# Side-chain requirements of a minibinder for a nicotinamide N-methyltransferase-like protein

The site on the nicotinamide N-methyltransferase-like protein of Branchiostoma belcheri mixes aromatic and aliphatic surfaces with charged side chains and exposed backbone. A binder must cover the nonpolar parts without leaving buried polar groups unpaired. The starting design was a 67-residue minibinder that met this site with two helices. All structures and binding outcomes came from computation, and none was measured.

Target sequence: MLTGVVQPGSRLLDIGTGPTVYQLISASRFCTEIVCAEYAEANRAEVLKWIKGEPDAYDWNSSFQYVAGLEGDSSSWEARKLHLRDAIKAVIPCDVTKPDPLTPHEYEQFDAITSMKCLEAACPTRESYSEAVRSITRLLKPGGTLVMISVISESFHTIGGQKFFTLTLDENFIEEVLKDAGFNAIDIKTFPAPRLNQDSSIWDSNVSDFGGMAVVHASKV

Starting binder sequence: MKLTAKELRKKFQEDVEEEFQERLKEAKELLKDNDDPAFVYVVAQASMQDYLEEYQYKLWLLEKEEK

Computed backbone of the complex, before any changes:
């Protein structure tokens, strides 16, 4: 994700972190400072439980072992875990619909920003999406890297049996917004979402109309 | 059967590994000409997001009831 685009020792802002840390493991190779910005208090609490090593925190050890194995160093997973815990310097509230998403916290601009499936859930209109991208861009250094993963061609998703709005995105719109916000070197790769529609009597099935995902890399001018 | 918050956490831990391995296998097939471990892994995670949100919602409800 950040290999070859971010220098070692970089500062990362992860927007829309959710309740998990496994999305940060690979970034910890390059980043010595990670700020996790997440709207929901329950999600922030779960990440903090893991950072503190609380007994009822979910055990992400298998994720660290997996990533270490893919990187060709299976024996490093414990060190990677310790490094990520040290690298996460803050877990703070975030509202991407505000001009300063991190208010009232103040941070120097970041070398990299990552965001996974956040803006399309948070932004009610294409205009508000464009504004959110501009707000996030202000947190990024000139020459800095933005990496986003977005659902595309989705109009709703389901949590707890309730449908929630998703802003329908397409590749062309994402590219236009990024260009207008001052990004170049825009690389968008799209792929169909995996479909695992099998019965499970224990977990509610997620229901969504999404057609795929886009992985976006861009550099701020 | 109604689970406690502790039982739900245990069940999630038992089930999530298998679910993630399925999503990871699919991501590897889709991205076979891009072998960056971070890239493949993050795509698999993106495909897991709705599953994780359901778990956190259920857990939140149970913890609220137990207060």
């Amino acid at each position: 994700m950040l290999t070859g685009v971010v220098q070692p020792g970089s500062r990362l802002l992860d927007i829309g972190t959710g309740p998990t840390v496994y999305q940060l493991i690979s970034a910890s190779r390059f980043c010595t400072e990670i700020v996790c910005a997440e709207y929901a208090e329950a999600n922030r609490a779960e990440v903090l439980k893991w950072i503190k090593g609380e007994p009822d925190a979910y055990d992400w050890n298998s994720s660290f072992q997996y990533v270490a194995g893919l990187e060709g160093d299976s024996s490093s997973w414990e060190a990677r875990k310790l490094h990520l815990r040290d690298a996460i310097k803050a877990v703070i509230p975030c509202d991407v619909t505000k001009p300063d998403p991190l208010t009232p916290h103040e941070y120097e601009q970041f070398d990299a920003i990552t965001s996974m499936k956040c803006l399309e859930a948070a932004c009610p209109t294409r205009e508000s999406y464009s504004e959110a991208v501009r707000s996030i861009t202000r947190l990024l250094k000139p020459g800095g890297t933005l990496v986003m993963i977005s659902v595309i061609s989705e109009s709703f998703h389901t949590i707890g049996g309730q449908k929630f709005f998703t802003l329908t995105l397409d590749e062309n719109f994402i590219e236009e917004v990024l260009k207008d916000a001052g990004f170049n070197a825009i690389d968008i790769k799209t792929f169909p979402a995996p479909r695992l529609n099998q019965d499970s009597s224990i977990w509610d099935s997620n229901v969504s109309d999404f057609g795929g995902m886009a992985v976006v890399h861009a550099s701020k001018v | 059967m109604k689970l406690t918050a502790k039982e739900l956490r245990k069940k999630f831990q038992e089930d999530v590994e298998e679910e993630f391995q399925e999503r990871l296998k699919e991501a590897k097939e889709l991205l076979k000409d891009n072998d960056d471990p971070a890239f493949v892994y993050v795509v698999a995670q993106a495909s897991m997001q709705d599953y994780l949100e359901e778990y956190q919602y259920k857990l939140w409800l149970l913890e609220k009831e137990e207060k």

Each variant was made from, and compared with, the best design so far, called the template. All mutations were in the binder.

## 1. Val43Ile

With Val43Ile, predicted affinity stayed at about the template's level. In helix 2, valine had touched target Phe191; the larger isoleucine met target Met213 instead, while binder Phe39 took up the Phe191 contact. This looked like an even exchange, and the starting design remained the template.

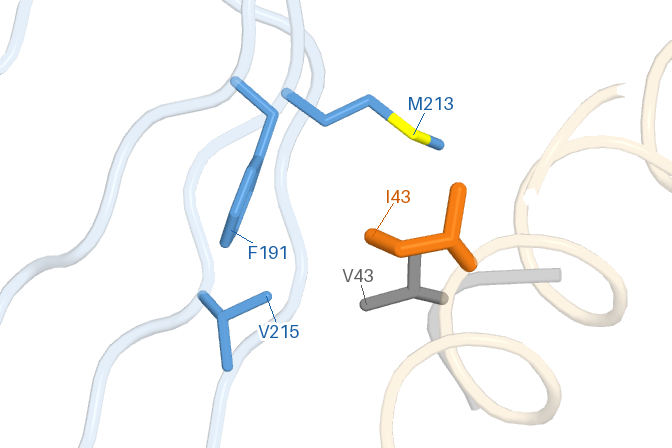
Val43Ile near target Phe191, Met213 and Val215, with the old side chain gray, the new one orange and target residues blue. Dashes in these pictures mark polar contacts in a single prediction; the text follows the consensus of the predictions, so the two can differ.

## 2. Ala38Ile/Phe39Leu/Tyr51Leu

Ala38Ile/Phe39Leu/Tyr51Leu was a predicted improvement and became the template. Early in helix 2, Ala38 had only grazed target Met1, whereas isoleucine reached target Leu70 and Glu71. Leu39 kept target Val215 and traded Lys189 for Met1. Leu51 met target Ile202 and Trp203, where tyrosine had lacked a stable partner. Broader nonpolar coverage probably outweighed the hydrogen bonds that binder Gln45 and Glu54 lost to the target backbone, although no single mutation could be credited.

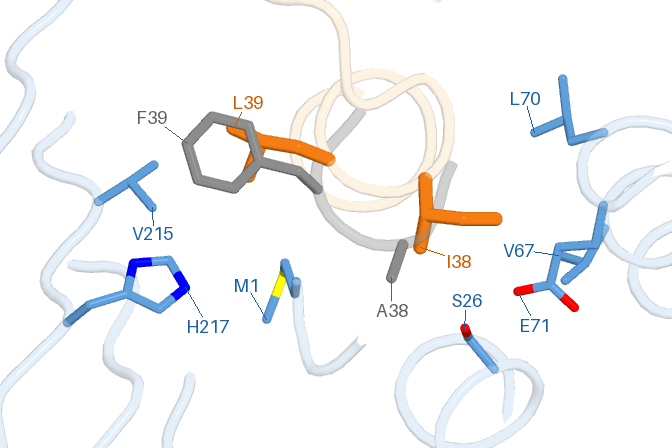
Ala38Ile and Phe39Leu near target Met1, Leu70, Glu71 and Val215.

## 3. Arg9Leu/Phe20Ala/Gln49His

The Arg9Leu/Phe20Ala/Gln49His variant was predicted to lose much of the template's affinity and was discarded. Binder Arg9 had formed a salt bridge with target Glu46 and a hydrogen bond to the Asp56 backbone. Binder Phe20 had brushed target Tyr66, and Gln49 had hydrogen-bonded to target Tyr22. The variant could not be placed reliably on the target, so its new contacts, and each mutation's share of the loss, were unknown.

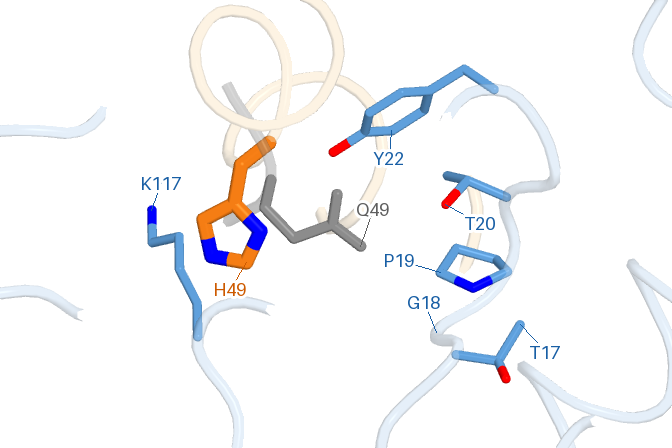
Gln49His, laid onto the template's pose, near target Pro19, Thr20, Tyr22 and Lys117.

## 4. Ala46Leu/Leu52Ile/Glu54Asp

The binder with Ala46Leu/Leu52Ile/Glu54Asp was predicted to outbind the template and replaced it. Midway along helix 2, Ala46 had offered only a backbone hydrogen bond to target Lys117. Leucine kept it, added another to target Tyr22, and settled against target Met116, Lys117 and Ile149. Ile52 retained target Thr20 but left Tyr22, and Asp54 gained target Ile159 and Gly160. Filling the space beside position 46 was a plausible cause, but was not tested alone.

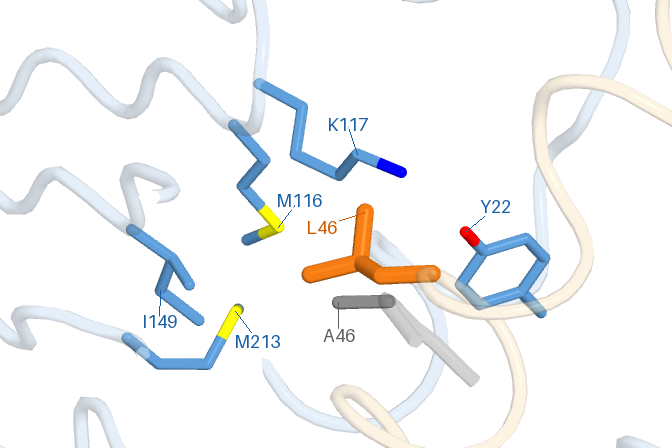
Ala46Leu near target Tyr22, Met116, Lys117 and Ile149.

## 5. Leu31Met/Tyr41Gln

The Leu31Met/Tyr41Gln variant and the template were computed to bind about equally, so the template stood. Met31, in helix 1, touched target Phe191 as leucine had. Gln41, in helix 2, kept target Tyr66 and Val67 but lost the ring's contact with Tyr22 and the hydrogen bond to Ser63. Its new bond to the target Tyr22 backbone may have compensated.

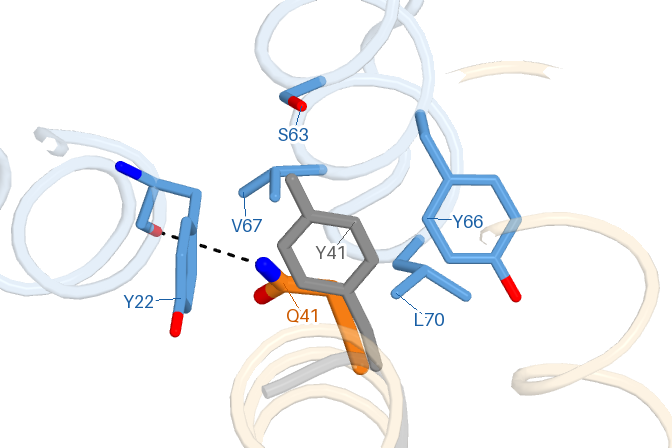
Tyr41Gln near target Tyr22, Ser63, Tyr66 and Val67.

## 6. Lys64Arg

Under Lys64Arg, the modelled interface became neither stronger nor weaker. Lysine, near the end of helix 2, had no persistent partner, and arginine only just reached target Glu41. Exchanging positive side chains at this edge apparently mattered little, and lysine was kept.

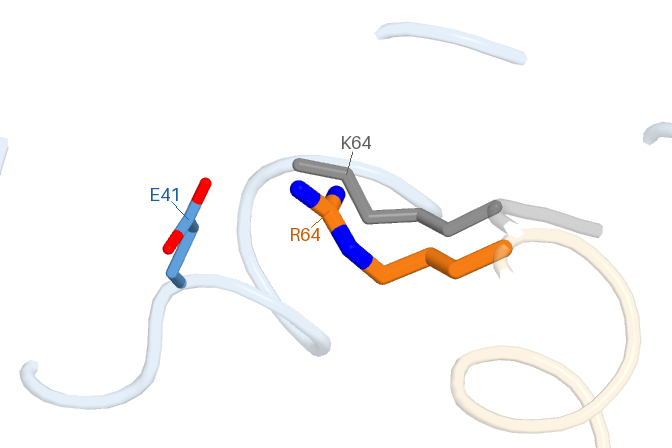
Lys64Arg near target Glu41.

## 7. Arg9Tyr/Arg23Ser/Ser47Ile

With Arg9Tyr/Arg23Ser/Ser47Ile, predicted affinity fell far below the template's, and the variant was dropped. In helix 1, Tyr9 hydrogen-bonded to the target backbone at Tyr58 where arginine had used Asp56, and Ser23 lost arginine's bond to target Ser201. In helix 2, position 47 moved from target Ile202 to Pro194. The binder also shifted, losing hydrogen bonds to target Met1 and Ser63, which suggested a disturbance well beyond the mutated sites.

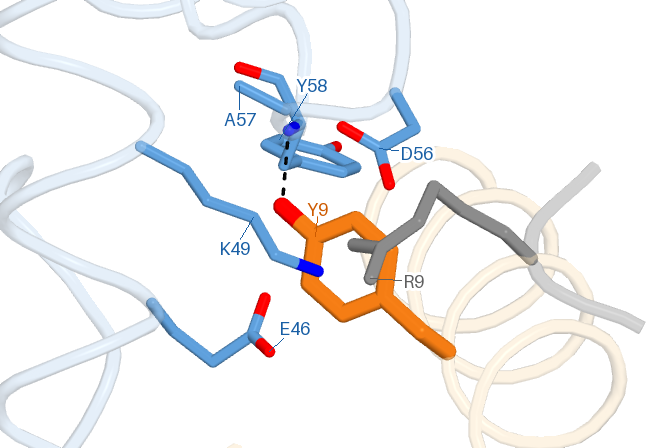
Arg9Tyr near target Glu46, Lys49, Asp56 and Tyr58.

## 8. Phe12Tyr/Gln45Met

Phe12Tyr/Gln45Met was a computed improvement and was carried forward. The contacts did not explain it: position 12, in helix 1, still lay against target Tyr58, and position 45, in helix 2, against target Tyr22. Methionine may have suited that ring because it is easier to remove from water than an amide, but the two mutations were not separated.

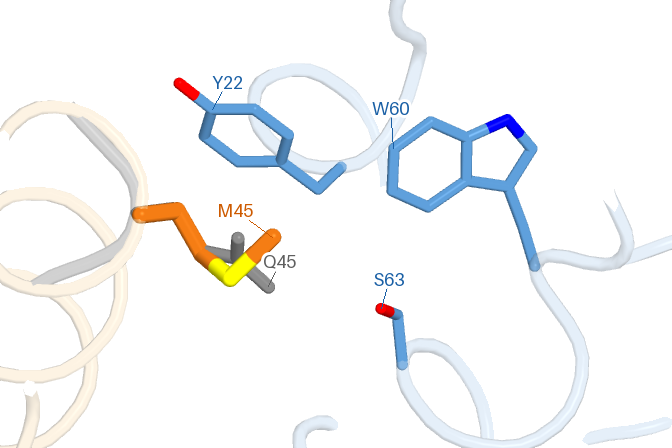
Gln45Met near target Tyr22, Trp60 and Ser63.

## 9. Phe20Pro/Leu31Met/Ile38Met

The Phe20Pro/Leu31Met/Ile38Met variant suffered a large loss of predicted affinity and was set aside. Pro20 gave up phenylalanine's contact with target Tyr66. Met31 kept target Phe191, while Met38 added target Ser26 and Val67 to Leu70 and Glu71. Proline lacks the backbone hydrogen that a helix needs, making it the likeliest cause, although it was not tested alone.

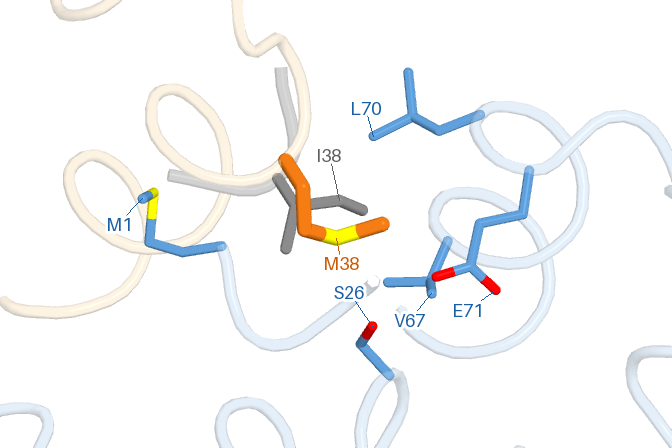
Ile38Met near target Ser26, Val67, Leu70 and Glu71.

## 10. Gln13Glu/Leu46Phe/Gln56Lys

The binder with Gln13Glu/Leu46Phe/Gln56Lys was predicted to underperform the template by a wide margin and was rejected. Glu13, in helix 1, lost glutamine's hold on target Tyr58 and Asp59, perhaps through repulsion from the aspartate. Phe46 extended to target Val151 and Met213. Lys56, in helix 2, left target Pro19 and Ala42 to form a salt bridge with Glu46, while binder Arg9 lost its own bridge to that residue. The binder shifted, so these new contacts may have reflected crowding or competition.

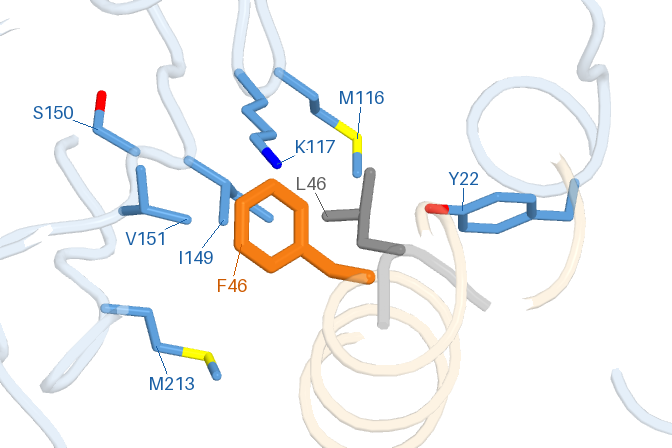
Leu46Phe near target Met116, Lys117, Ile149, Val151 and Met213.

## 11. Phe20His

Compared with the template, the Phe20His variant was predicted to bind far more weakly, and phenylalanine was kept. Histidine did not maintain the contact with target Tyr66. The binder moved, and its Glu26 and Leu30 lost contacts farther along helix 1. This single mutation suggested that a nonpolar ring here helped seat the helix in a way that a smaller, polar ring could not.

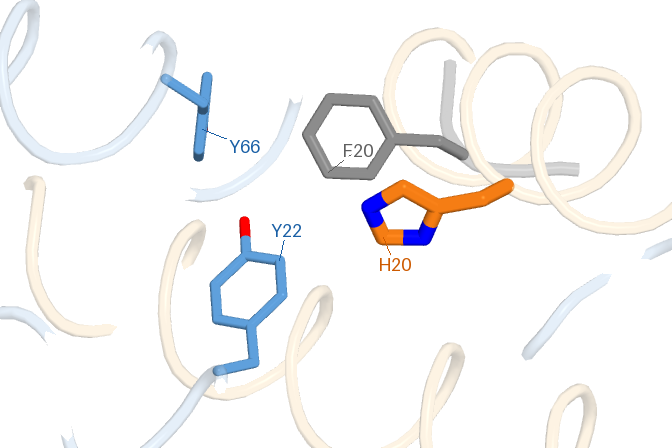
Phe20His near target Tyr22 and Tyr66.

## 12. Gln56Val

Under Gln56Val, the modelled interface became much stronger, and the variant became the template. Glutamine had touched target Pro19 and hydrogen-bonded to the Ala42 backbone. Valine gave up that bond and fitted against target Pro19, Ala42 and Glu46, while binder Val16 gained contact with target Tyr58. A compact nonpolar group probably matched this surface better than a long, flexible amide.

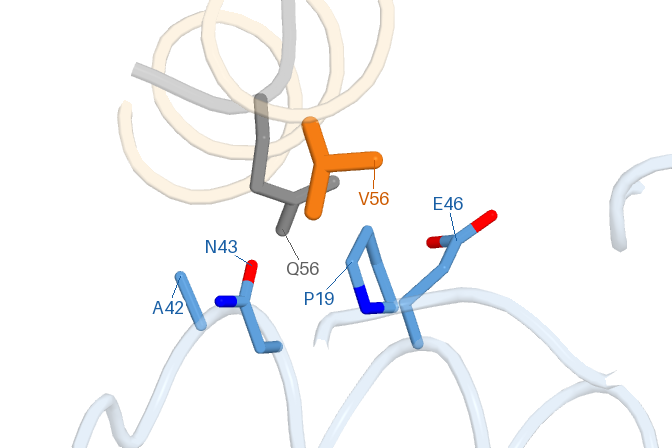
Gln56Val near target Pro19, Ala42, Asn43 and Glu46.

## 13. Arg23Ser/Leu46Lys

With Arg23Ser/Leu46Lys, predicted affinity diminished, and the template was retained. Ser23 lost arginine's contact with target Ile202. Lys46 hydrogen-bonded to the backbone of target Met116 but lost leucine's contact with Ile149. A positive charge in largely nonpolar surroundings beside target Lys117 was probably costly, although Ser23 may also have contributed.

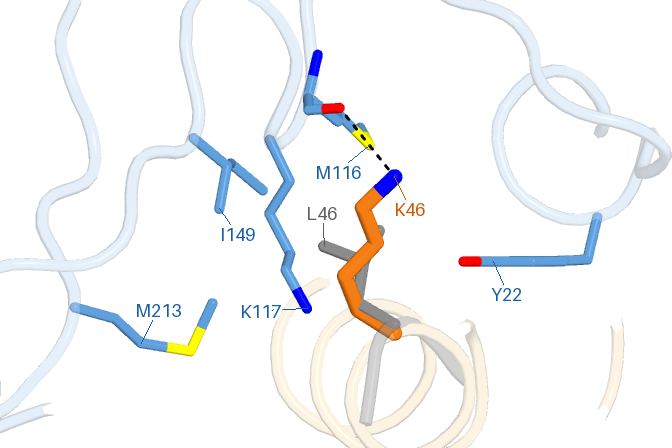
Leu46Lys near target Tyr22, Met116, Lys117 and Ile149.

## 14. Glu29Tyr

Glu29Tyr made little predicted difference to binding and was not adopted. Late in helix 1, both side chains rested on target Pro194. Aromatic rings often stack well on proline, but this one found no additional partner.

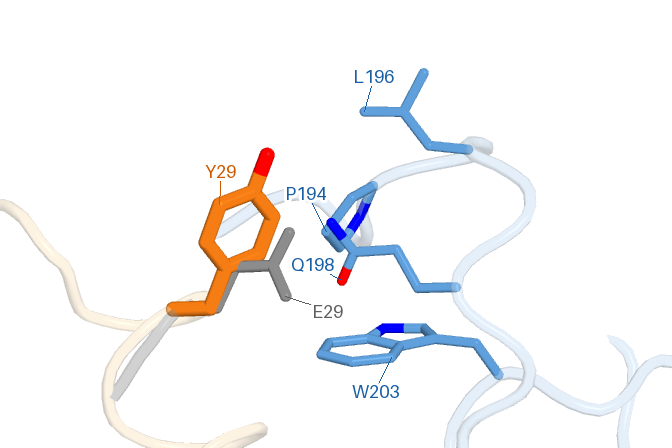
Glu29Tyr near target Pro194, Leu196, Gln198 and Trp203.

## 15. Glu26Ile/Leu39Ile/Gln49Asn

The Glu26Ile/Leu39Ile/Gln49Asn variant was predicted to keep roughly the template's affinity and did not replace it. Each new residue did its predecessor's job: Ile26 touched target Ile202, Ile39 lay against target Met1 and Val215, and Asn49 hydrogen-bonded to target Tyr22. These preserved roles probably accounted for the tolerance.

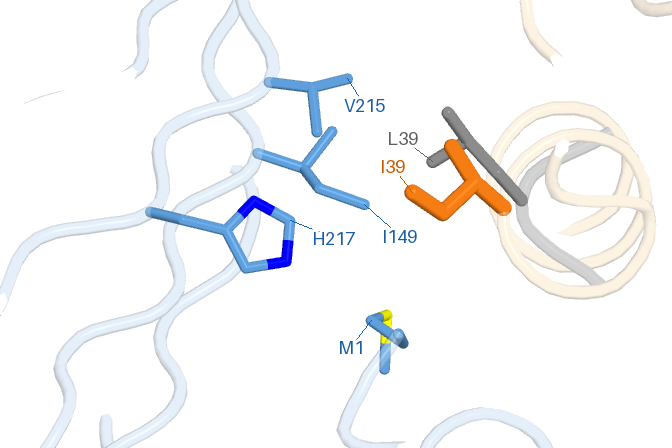
Leu39Ile near target Met1, Ile149, Val215 and His217.

## 16. Leu31Met

The binder with Leu31Met approximately matched the template in computed affinity, so leucine stayed. Both side chains covered target Phe191, and contacts elsewhere were both gained and lost. Either nonpolar residue seemed adequate, which also argued against Met31 as the cause of the loss in variant 9.

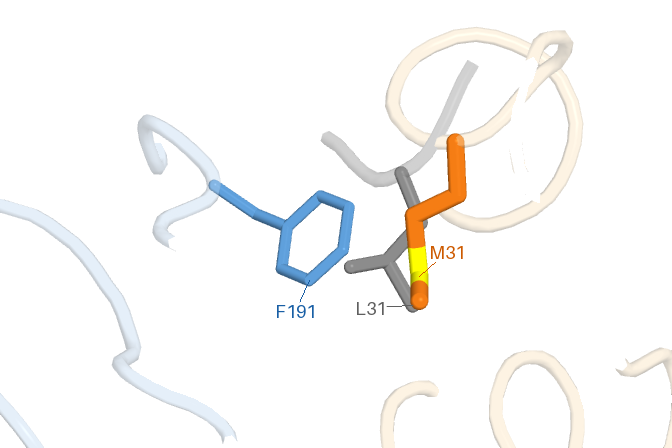
Leu31Met near target Phe191.

## The resulting design and the target's preferences

The best design was variant 12, predicted to bind far better than the start. It carried Phe12Tyr/Ala38Ile/Phe39Leu/Gln45Met/Ala46Leu/Tyr51Leu/Leu52Ile/Glu54Asp/Gln56Val.

Final binder sequence: MKLTAKELRKKYQEDVEEEFQERLKEAKELLKDNDDPILVYVVAMLSMQDLIEDYVYKLWLLEKEEK

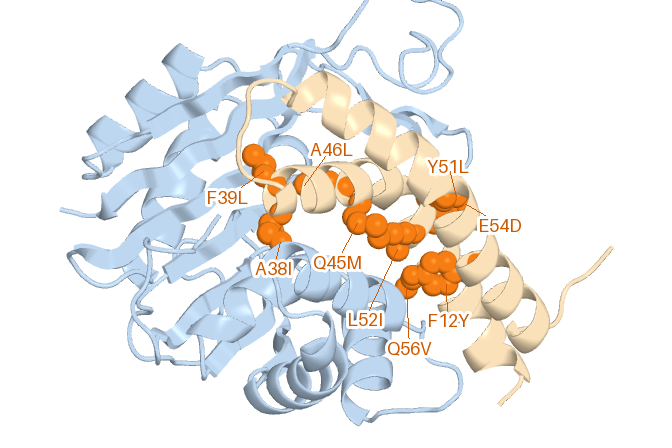
The final complex, with the target pale blue, the binder pale orange and side chains that differ from the start as orange spheres.

The predictions favored nonpolar side chains sized to their surroundings. Single mutations gave the clearest evidence, supporting valine at binder position 56, against target Pro19, Ala42 and Glu46, and phenylalanine at 20, against target Tyr66. Grouped mutations supported leucine at 46 beside target Met116 and Ile149, isoleucine at 38 on target Leu70, an aliphatic residue at 39 on target Met1 and Val215, and methionine at 45 on target Tyr22.

The favored design also kept polar links from binder Arg9 to target Glu46, from Gln13 to the target Asp59 backbone, and from an amide at 49 to target Tyr22, although none was tested alone. Binder positions 26, 29, 31, 41, 43 and 64 tolerated the replacements tried without a clear gain.

The predictions argued most directly against giving up the nonpolar ring at 20. Less certainly, because other mutations came with them, they disfavored replacing Arg9, shortening Arg23 to serine, or placing an acid at 13, lysine at 56, or an aromatic or charged side chain at 46.